User: What is the target, and where is its site?

Reply: It is an SgrR family transcriptional regulator from Bacillaceae, possibly just one domain. The site is mostly helical, with neighbouring loops.

User: The binder is a nanobody, and both chains are numbered sequentially, with no antibody scheme.

Target: MMRYGTYYLQLCDLFSTEDLIEVPLTRLAEEWKITTRYAKKIIQELHKQQIIEWTPGRGRGNLSKLRLLYDKHEVVIGLAKEHVRKRKIQEAFSVIQTHAPEVKENFVDWLSDPSL

Starting nanobody: QVQLVESGGRLVQTGGSLRLSCAASGDTFFINRMGWFRQAPGKEREFVAAINVNVGRTYYADSVAGRFTISRDNAKNTVALQMNSLKPEDTAIYYCAASERVPGRYEFDYWGQGTQVTVSS

Modelled complex:
């Protein structure tokens, strides 16, 4: 299971046109309605999993530099499949509808006929 | 609970071509990536190619890029490795592998028994 996968998808949505993301962690914490410490933990974990590249900012108010290493659709479909494994079908469609509604029909087809 | 069966390995001449196939069976819905690894005698197993079966994105080791093509056939629940311009250093046992993981890991959860490819001079 990809830890913090929904936060990764939110990064994809927030920064969809950017090759290199420069953002203070405080701004991410505000967007996510969490503490800056917890936002840093999320970013550290995504970096540890090699899902993002991360260069921490230096000093107060510093910009972190991030690169998103995986296609949004790969992650959306994979997370949706993890929800299906746990019998959380509504959560699977929720992640698709929120982040990549254009793959919904393909996912319905795959779910009905589980070929590769 | 996924089973992988490779086929197509044989003896071929240098410069020749060969197509390997891998059939997946069992709980295949949860597979996100399939790929090929190879192991030559006395060497460590090395990555060759992989495909994300959901979106079709492909990845290749530098040593095979431009010569090998990985593809999938979702209707037949298979992936294939087309190997062109074969060289003696491509001689190895080729293993099919599959992953349910999302994403970023080079660890694969399921492995086939392997198929021998021998490239003669």
């Amino acid at each position: 299971m990809m830890r913090y996968g929904t936060y990764y998808l939110q990064l994809c949505d927030l920064f969809s046109t950017e090759d290199l993301i420069e953002v203070p962690l405080t701004r991410l914490a505000e967007e996510w309605k969490i503490t800056t410490r917890y936002a840093k933990k999320i970013i550290q974990e995504l970096h540890k999993q090699q899902i993002i590249e991360w260069t921490p900012g230096r000093g107060r108010g510093n910009l972190s530099k991030l690169r998103l290493l995986y296609d949004k659709h790969e992650v959306v479909i994979g997370l949706a499949k993890e929800h299906v494994r746990k019998r959380k079908i509504q959560e699977a469609f929720s992640v698709i509808q929120t982040h990549a509604p254009e793959v919904k029909e393909n996912f319905v087809d795959w779910l009905s006929d589980p070929s590769l | 609970q996924v089973q992988l069966v490779e086929s197509g390995g044989r003896l071929v001449q240098t410069g020749g071509s060969l197509r390997l196939s891998c059939a997946a069976s069992g709980d295949t819905f949860f597979i996100n990536r399939m790929g090929w690894f190879r192991q030559a005698p006395g060497k460590e197993r090395e990555f060759v190619a992989a495909i994300n079966v959901n979106v079709g994105r492909t990845y290749y080791a530098d040593s095979v890029a431009g010569r090998f093509t990985i593809s999938r056939d979702n209707a037949k629940n298979t992936v294939a490795l087309q190997m062109n311009s074969l060289k003696p250093e491509d001689t190895a046992i080729y293993y099919c592998a599959a992953s349910e993981r999302v994403p970023g890991r080079y660890e694969f959860d399921y492995w086939g028994q392997g198929t021998q490819v021998t490239v003669s001079s």

How are mutants judged?

Reply: Every structure and outcome here is computed, and no affinity is measured. Each mutant is made from and compared with the incumbent, the best design so far. Mutations are always in the nanobody, and the residues they contact are the target's.

User: N32 in CDR1 grazes G78 and K81. In CDR3, E100 salt-bridges R85 and G104's backbone hydrogen-bonds to Y70. Is N32F+E100P+G104A predicted to strengthen or weaken binding?

Reply: Predicted to weaken it greatly, with no reliable pose. Proline removes the charge facing R85 and constrains the loop, which may contribute.

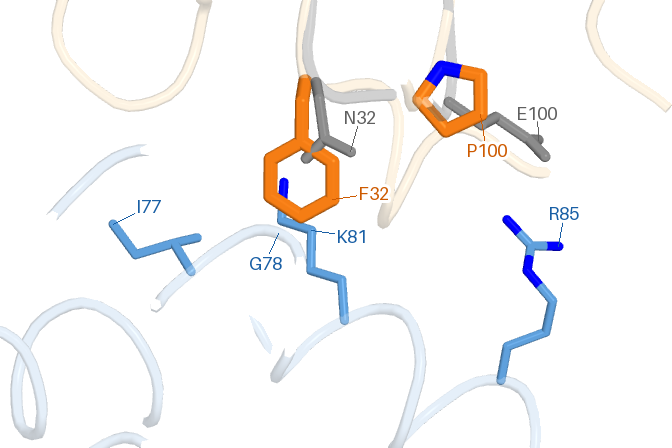
N32F and E100P overlaid on the incumbent's pose near target I77, G78, K81 and R85, with old side chains gray, new ones orange and target residues blue. The close-ups each come from a single predicted structure, whose polar contacts are dashed; a bond that most other predictions lack is treated as absent in the text.

User: V55 in CDR2 rests against H73 and E74, and R105 in CDR3 against Q49. Would V55Y+R105S make binding worse or better?

Reply: Much worse, the prediction says, and the placement is uncertain. Tyrosine may be too large for valine's spot.

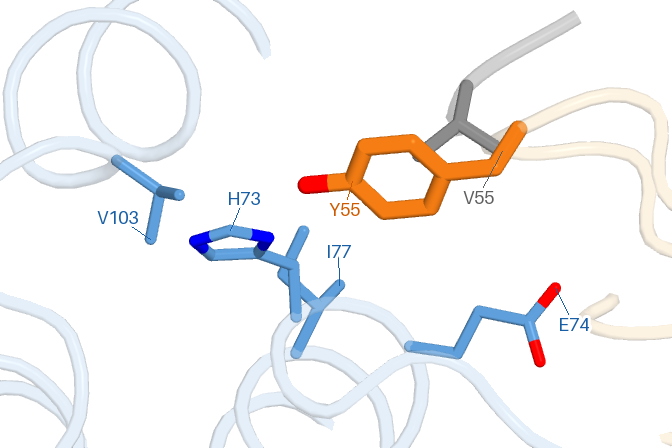
V55Y with target H73, E74, I77 and V103.

User: F29 in CDR1 lies against K81, V84, F107, W110 and L111, with a backbone bond to K81. E100 pairs with R85. How should F29R+E100D rank against the incumbent?

Reply: Above it in predicted binding, so it takes over. R29 hydrogen-bonds to the backbone of W110, L111 and D113 and reaches L116. D100 keeps the salt bridge and also packs against R85, while the nanobody's F30 gains W110. Arginine plausibly suits the exposed carbonyls at this helix end, though the credit is shared.

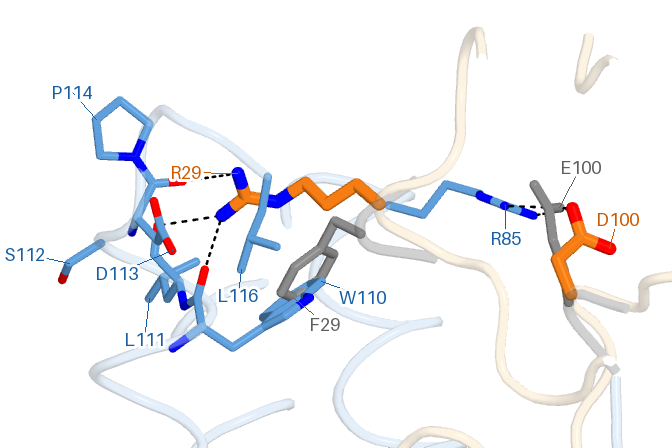
F29R and E100D with target R85, W110, L111, D113 and L116.

User: F30 contacts K81, V84, R85 and W110, and V55 contacts H73 and E74. Is F30L+V55H predicted to strengthen or weaken binding?

Reply: To weaken it sharply, leaving no trustworthy pose. Leucine may cover less surface, or a ring at 55 may again fit poorly.

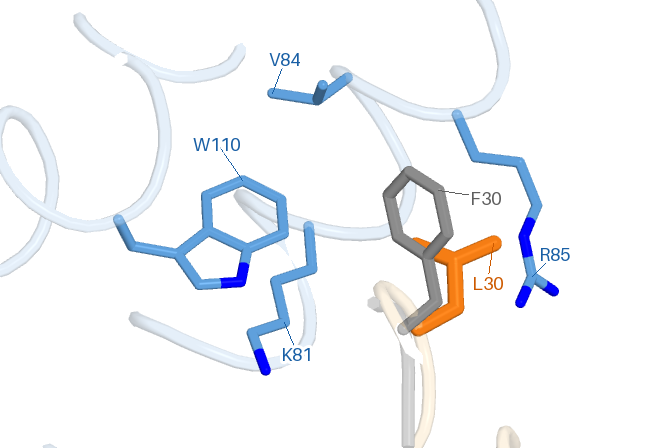
F30L overlaid on the incumbent's pose near target K81, V84, R85 and W110.

User: In CDR3, P103 brushes M2, I51 and Y70, and Y106 brushes Q50. Would P103L+Y106R be worse or better?

Reply: Far worse in the model, which finds no convincing pose. Such faint contacts don't explain it; the loop's shape may change.

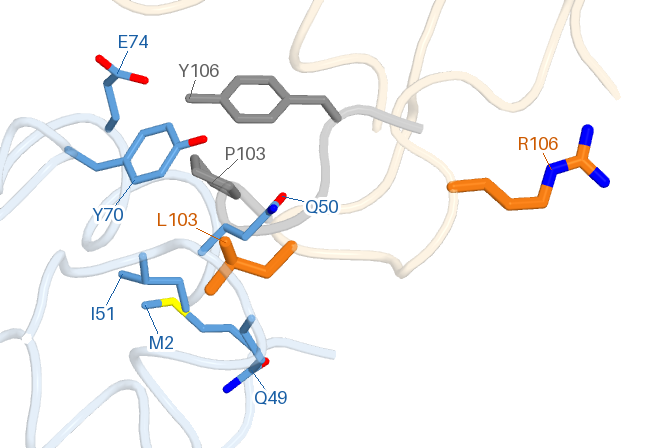
P103L and Y106R overlaid on the incumbent's pose near target M2, Q50, I51 and Y70.

User: N52 in CDR2 hydrogen-bonds to E74, F30 sits by V84 and W110, and P103 skims I51. Where should F30V+N52Q+P103A rank?

Reply: Far below the incumbent, with no dependable predicted pose. Glutamine's extra length could misplace the bond to E74, and the other two mutations shrink side chains.

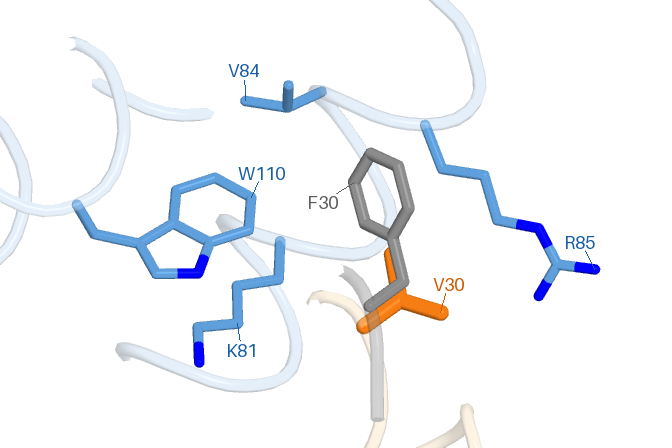
F30V with target K81, V84, R85 and W110.

User: F30 and D100 both contact R85. Is F30V+D100E predicted to strengthen or weaken binding?

Reply: To weaken it greatly, without a settled pose. Glutamate pairs with R85 in the starting design, so suspicion falls more on the short, branched valine.

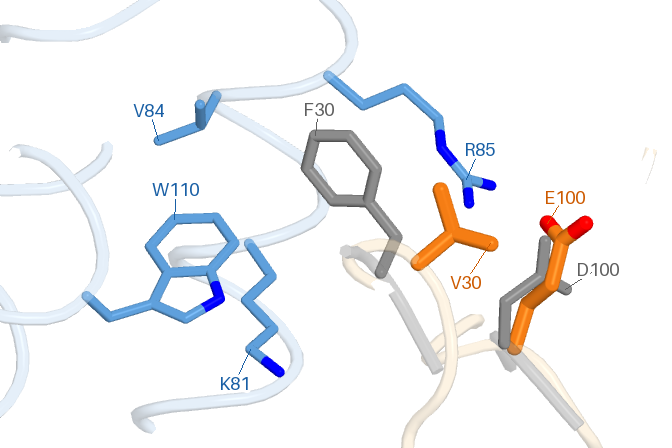
F30V and D100E overlaid on the incumbent's pose near target K81, V84, R85 and W110.

User: R29 bonds to the backbone around W110, and P103 lightly touches I51 and Y70. Would R29Y+P103K be worse or better?

Reply: Much worse, as modelled, and no pose is credible. Tyrosine cannot reproduce arginine's several hydrogen bonds, and lysine may put a charge against a greasy patch.

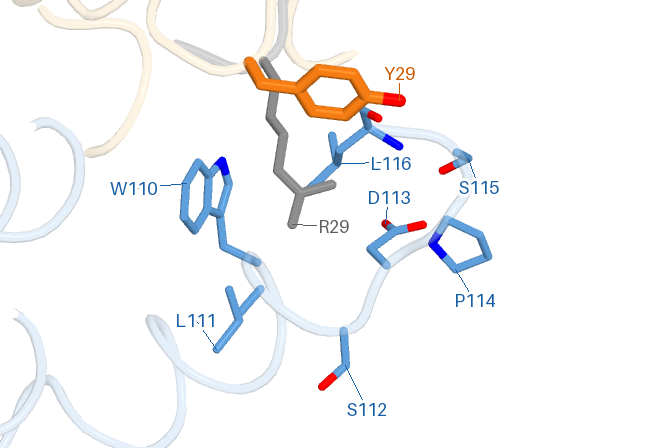
R29Y overlaid on the incumbent's pose near target W110, L111, D113 and L116.

User: N52 bonds to E74, while G104 now just grazes Q49 and Y70. How should N52R+G104W rank?

Reply: Far below the incumbent in predicted binding, with its placement unresolved. Arginine would complement E74's charge, but either larger side chain may crowd the interface.

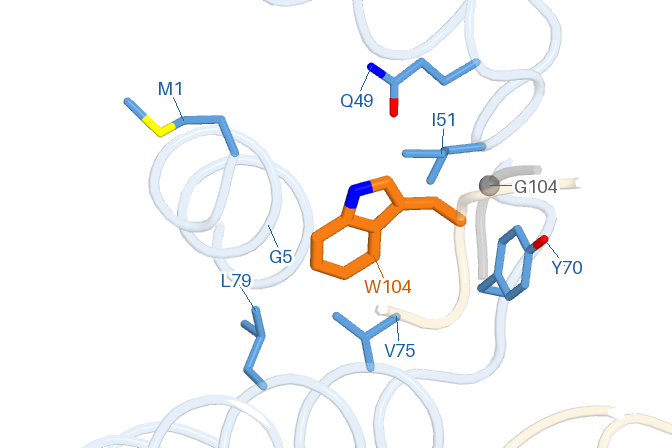
G104W with target Q49, I51, Y70 and V75.

User: N32 hardly meets G78 and K81, and Y106 hardly meets Q50. Is N32S+Y106F predicted to strengthen or weaken binding?

Reply: To weaken it drastically, with no reliable pose. The contacts offer no explanation for such mild changes; these residues may support the loops.

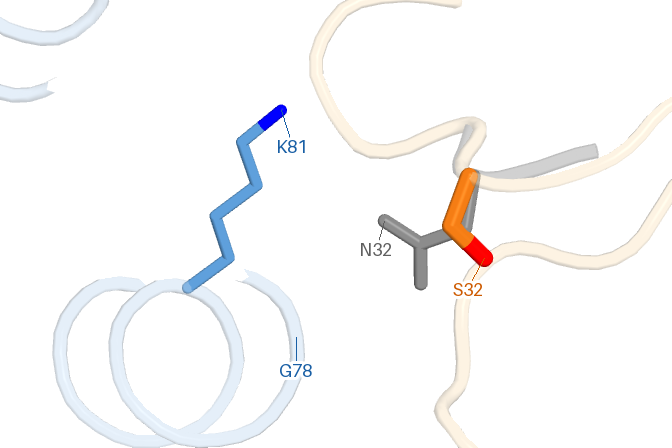
N32S with target G78 and K81.

User: R29 bonds to W110, L111 and D113, R105 has no lasting contact, and Y106 grazes Q50. Would R29I+R105V+Y106L be worse or better?

Reply: Far worse by prediction, though a pose remains. I29 bonds through its backbone to K81 and W110 and touches L116, while V105 and L106 only skim Q49 and Q50. The nanobody's R57 gains a bond to L69, but F30 loses K81. Losing arginine's side-chain bonds may matter, as may the CDR3 changes.

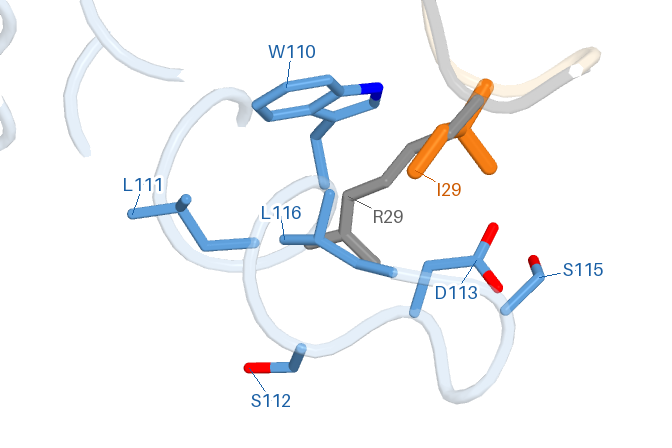
R29I with target W110, L111, D113 and L116.

User: P103 brushes M2, I51 and Y70, and G104 brushes Q49 and Y70. Where should P103F+G104I rank?

Reply: Above the incumbent in predicted binding, and it is carried forward. F103 nestles among G5, Y8, I51, Y70 and V75, and I104's backbone bonds to Y70, although R29 loses D113. The ring probably fills a hydrophobic pocket that proline leaves mostly empty.

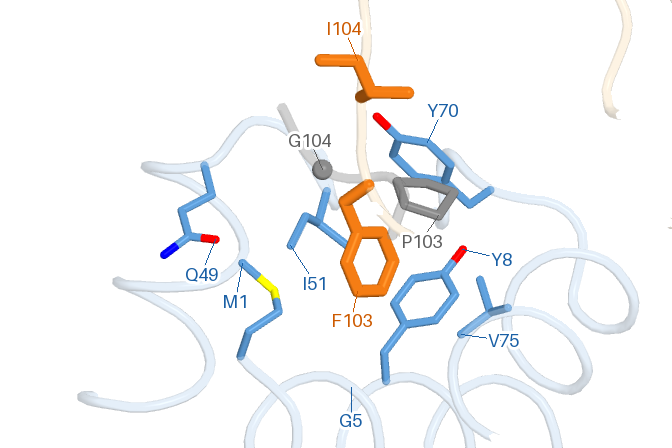
P103F and G104I with target G5, Y8, I51, Y70 and V75.

User: In this incumbent, N32 grazes G78 and K81, R33 salt-bridges E74, and R105 skims Q50, L69 and Y70. Is N32K+R33H+R105I predicted to strengthen or weaken binding?

Reply: To weaken it greatly, with no convincing pose. Lysine near K81 could be repelled, although neutral replacements at 32 also appear in poor mutants. Histidine probably gives up the salt bridge.

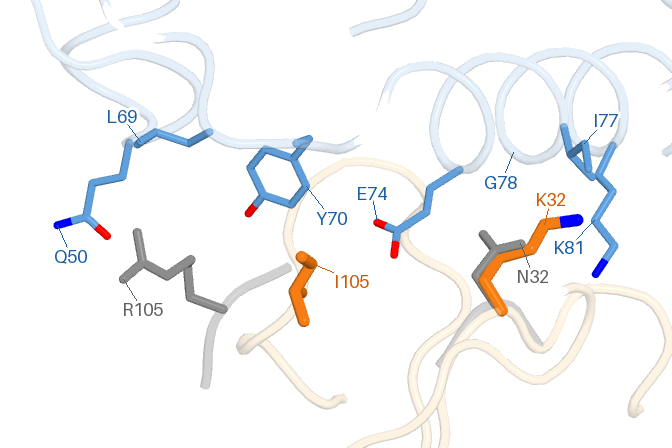
N32K and R105I overlaid on the incumbent's pose near target L69, Y70, G78 and K81.

User: R29 contacts W110 and L116, F30 contacts K81, V84, R85 and W110, and R57 in CDR2 salt-bridges D71. Would R29L+F30Q+R57N be worse or better?

Reply: Neither; predicted binding stays about the same, and the incumbent remains. L29 lies along W110, D113, S115 and L116, Q30 keeps only R85, and N57 hydrogen-bonds to D71 and E74. Gains may offset losses, so neither R29 nor F30 is indispensable.

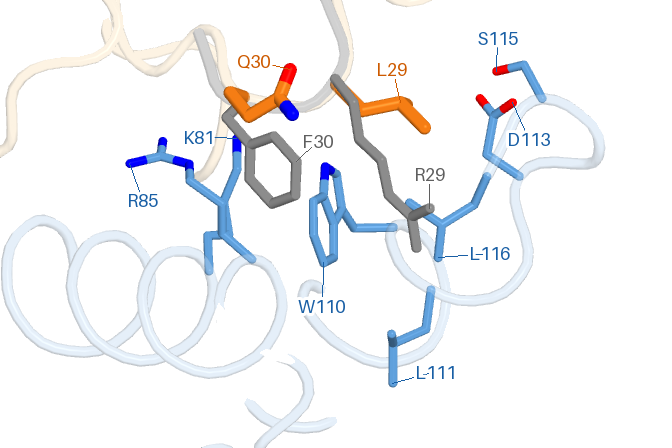
R29L and F30Q with target K81, R85, W110 and L116.

User: V102 in CDR3 sits against V75, G78 and L79, and F103 occupies its pocket. How should V102H+F103I rank?

Reply: Below the incumbent, by prediction. The pose shifts, H102 misses V75, and I104 loses its bond to Y70. I103 touches the same residues as phenylalanine, so the cause may be a poorer fit there or histidine's bulk against the helix.

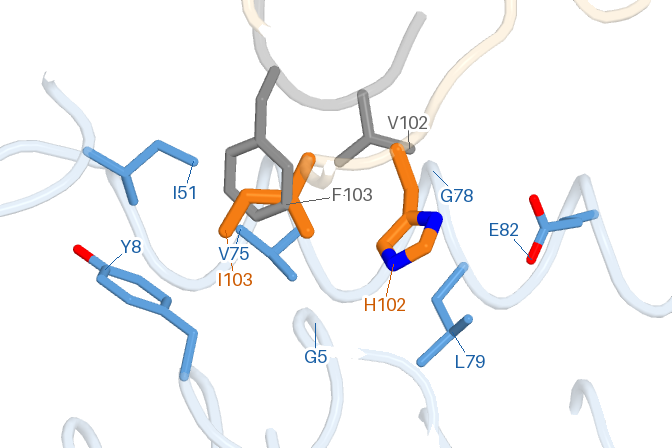
V102H and F103I with target G5, Y8, I51, V75, G78 and L79.

User: In CDR2, V53 grazes K81 and Y59 hydrogen-bonds to E74. I104's backbone bonds to Y70. Is V53I+Y59W+I104G predicted to strengthen or weaken binding?

Reply: Predicted to strengthen it, making it the incumbent. I53 and W59 make no lasting contact, and G104 keeps the Y70 bond. Elsewhere R29 gains a backbone bond to K81, D100 packs against R85 and V102 reaches E82, while R33 loses its salt bridge. The loops may settle better, but the contacts don't single out a cause.

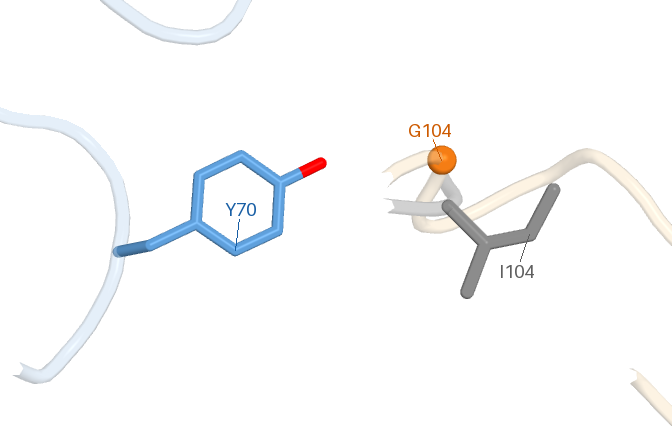
I104G with target Y70.

User: Which design is best overall?

Reply: That last mutant, predicted to bind far better than the start, with a confidently modelled interface. It carries F29R+V53I+Y59W+E100D+P103F, and 104 is glycine again.

Final nanobody: QVQLVESGGRLVQTGGSLRLSCAASGDTRFINRMGWFRQAPGKEREFVAAININVGRTWYADSVAGRFTISRDNAKNTVALQMNSLKPEDTAIYYCAASDRVFGRYEFDYWGQGTQVTVSS

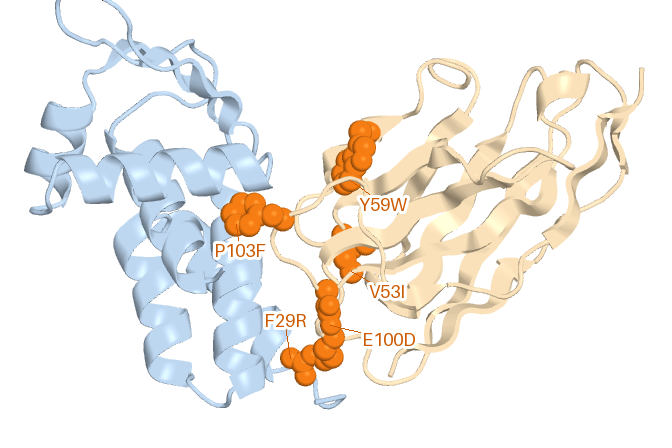
The final complex, with the target pale blue, the nanobody pale orange and side chains that differ from the start as orange spheres.

User: What does this target want from a binder?

Reply: In CDR1, the predictions favor arginine at 29, bonding to the target's backbone at W110 and L111, and phenylalanine at 30 against V84 and W110, although leucine and glutamine there hold level alongside R57N. In CDR2, they favor N54 bonding to K81 and a compact V55 against H73 and E74.

In CDR3, they favor an acid at 100 for R85, valine at 102 against the helix, and phenylalanine at 103 in the pocket by I51, Y70 and V75. Position 104 bonds to Y70 through its backbone and needs no side chain, while R105 ends up contacting Y70 and salt-bridging E74.

They disfavor rings at 55, valine or leucine at 30, longer side chains at 52, and changes to N32, R105 or Y106, even where contacts look slight. Every mutant combines mutations, so these preferences remain inferences.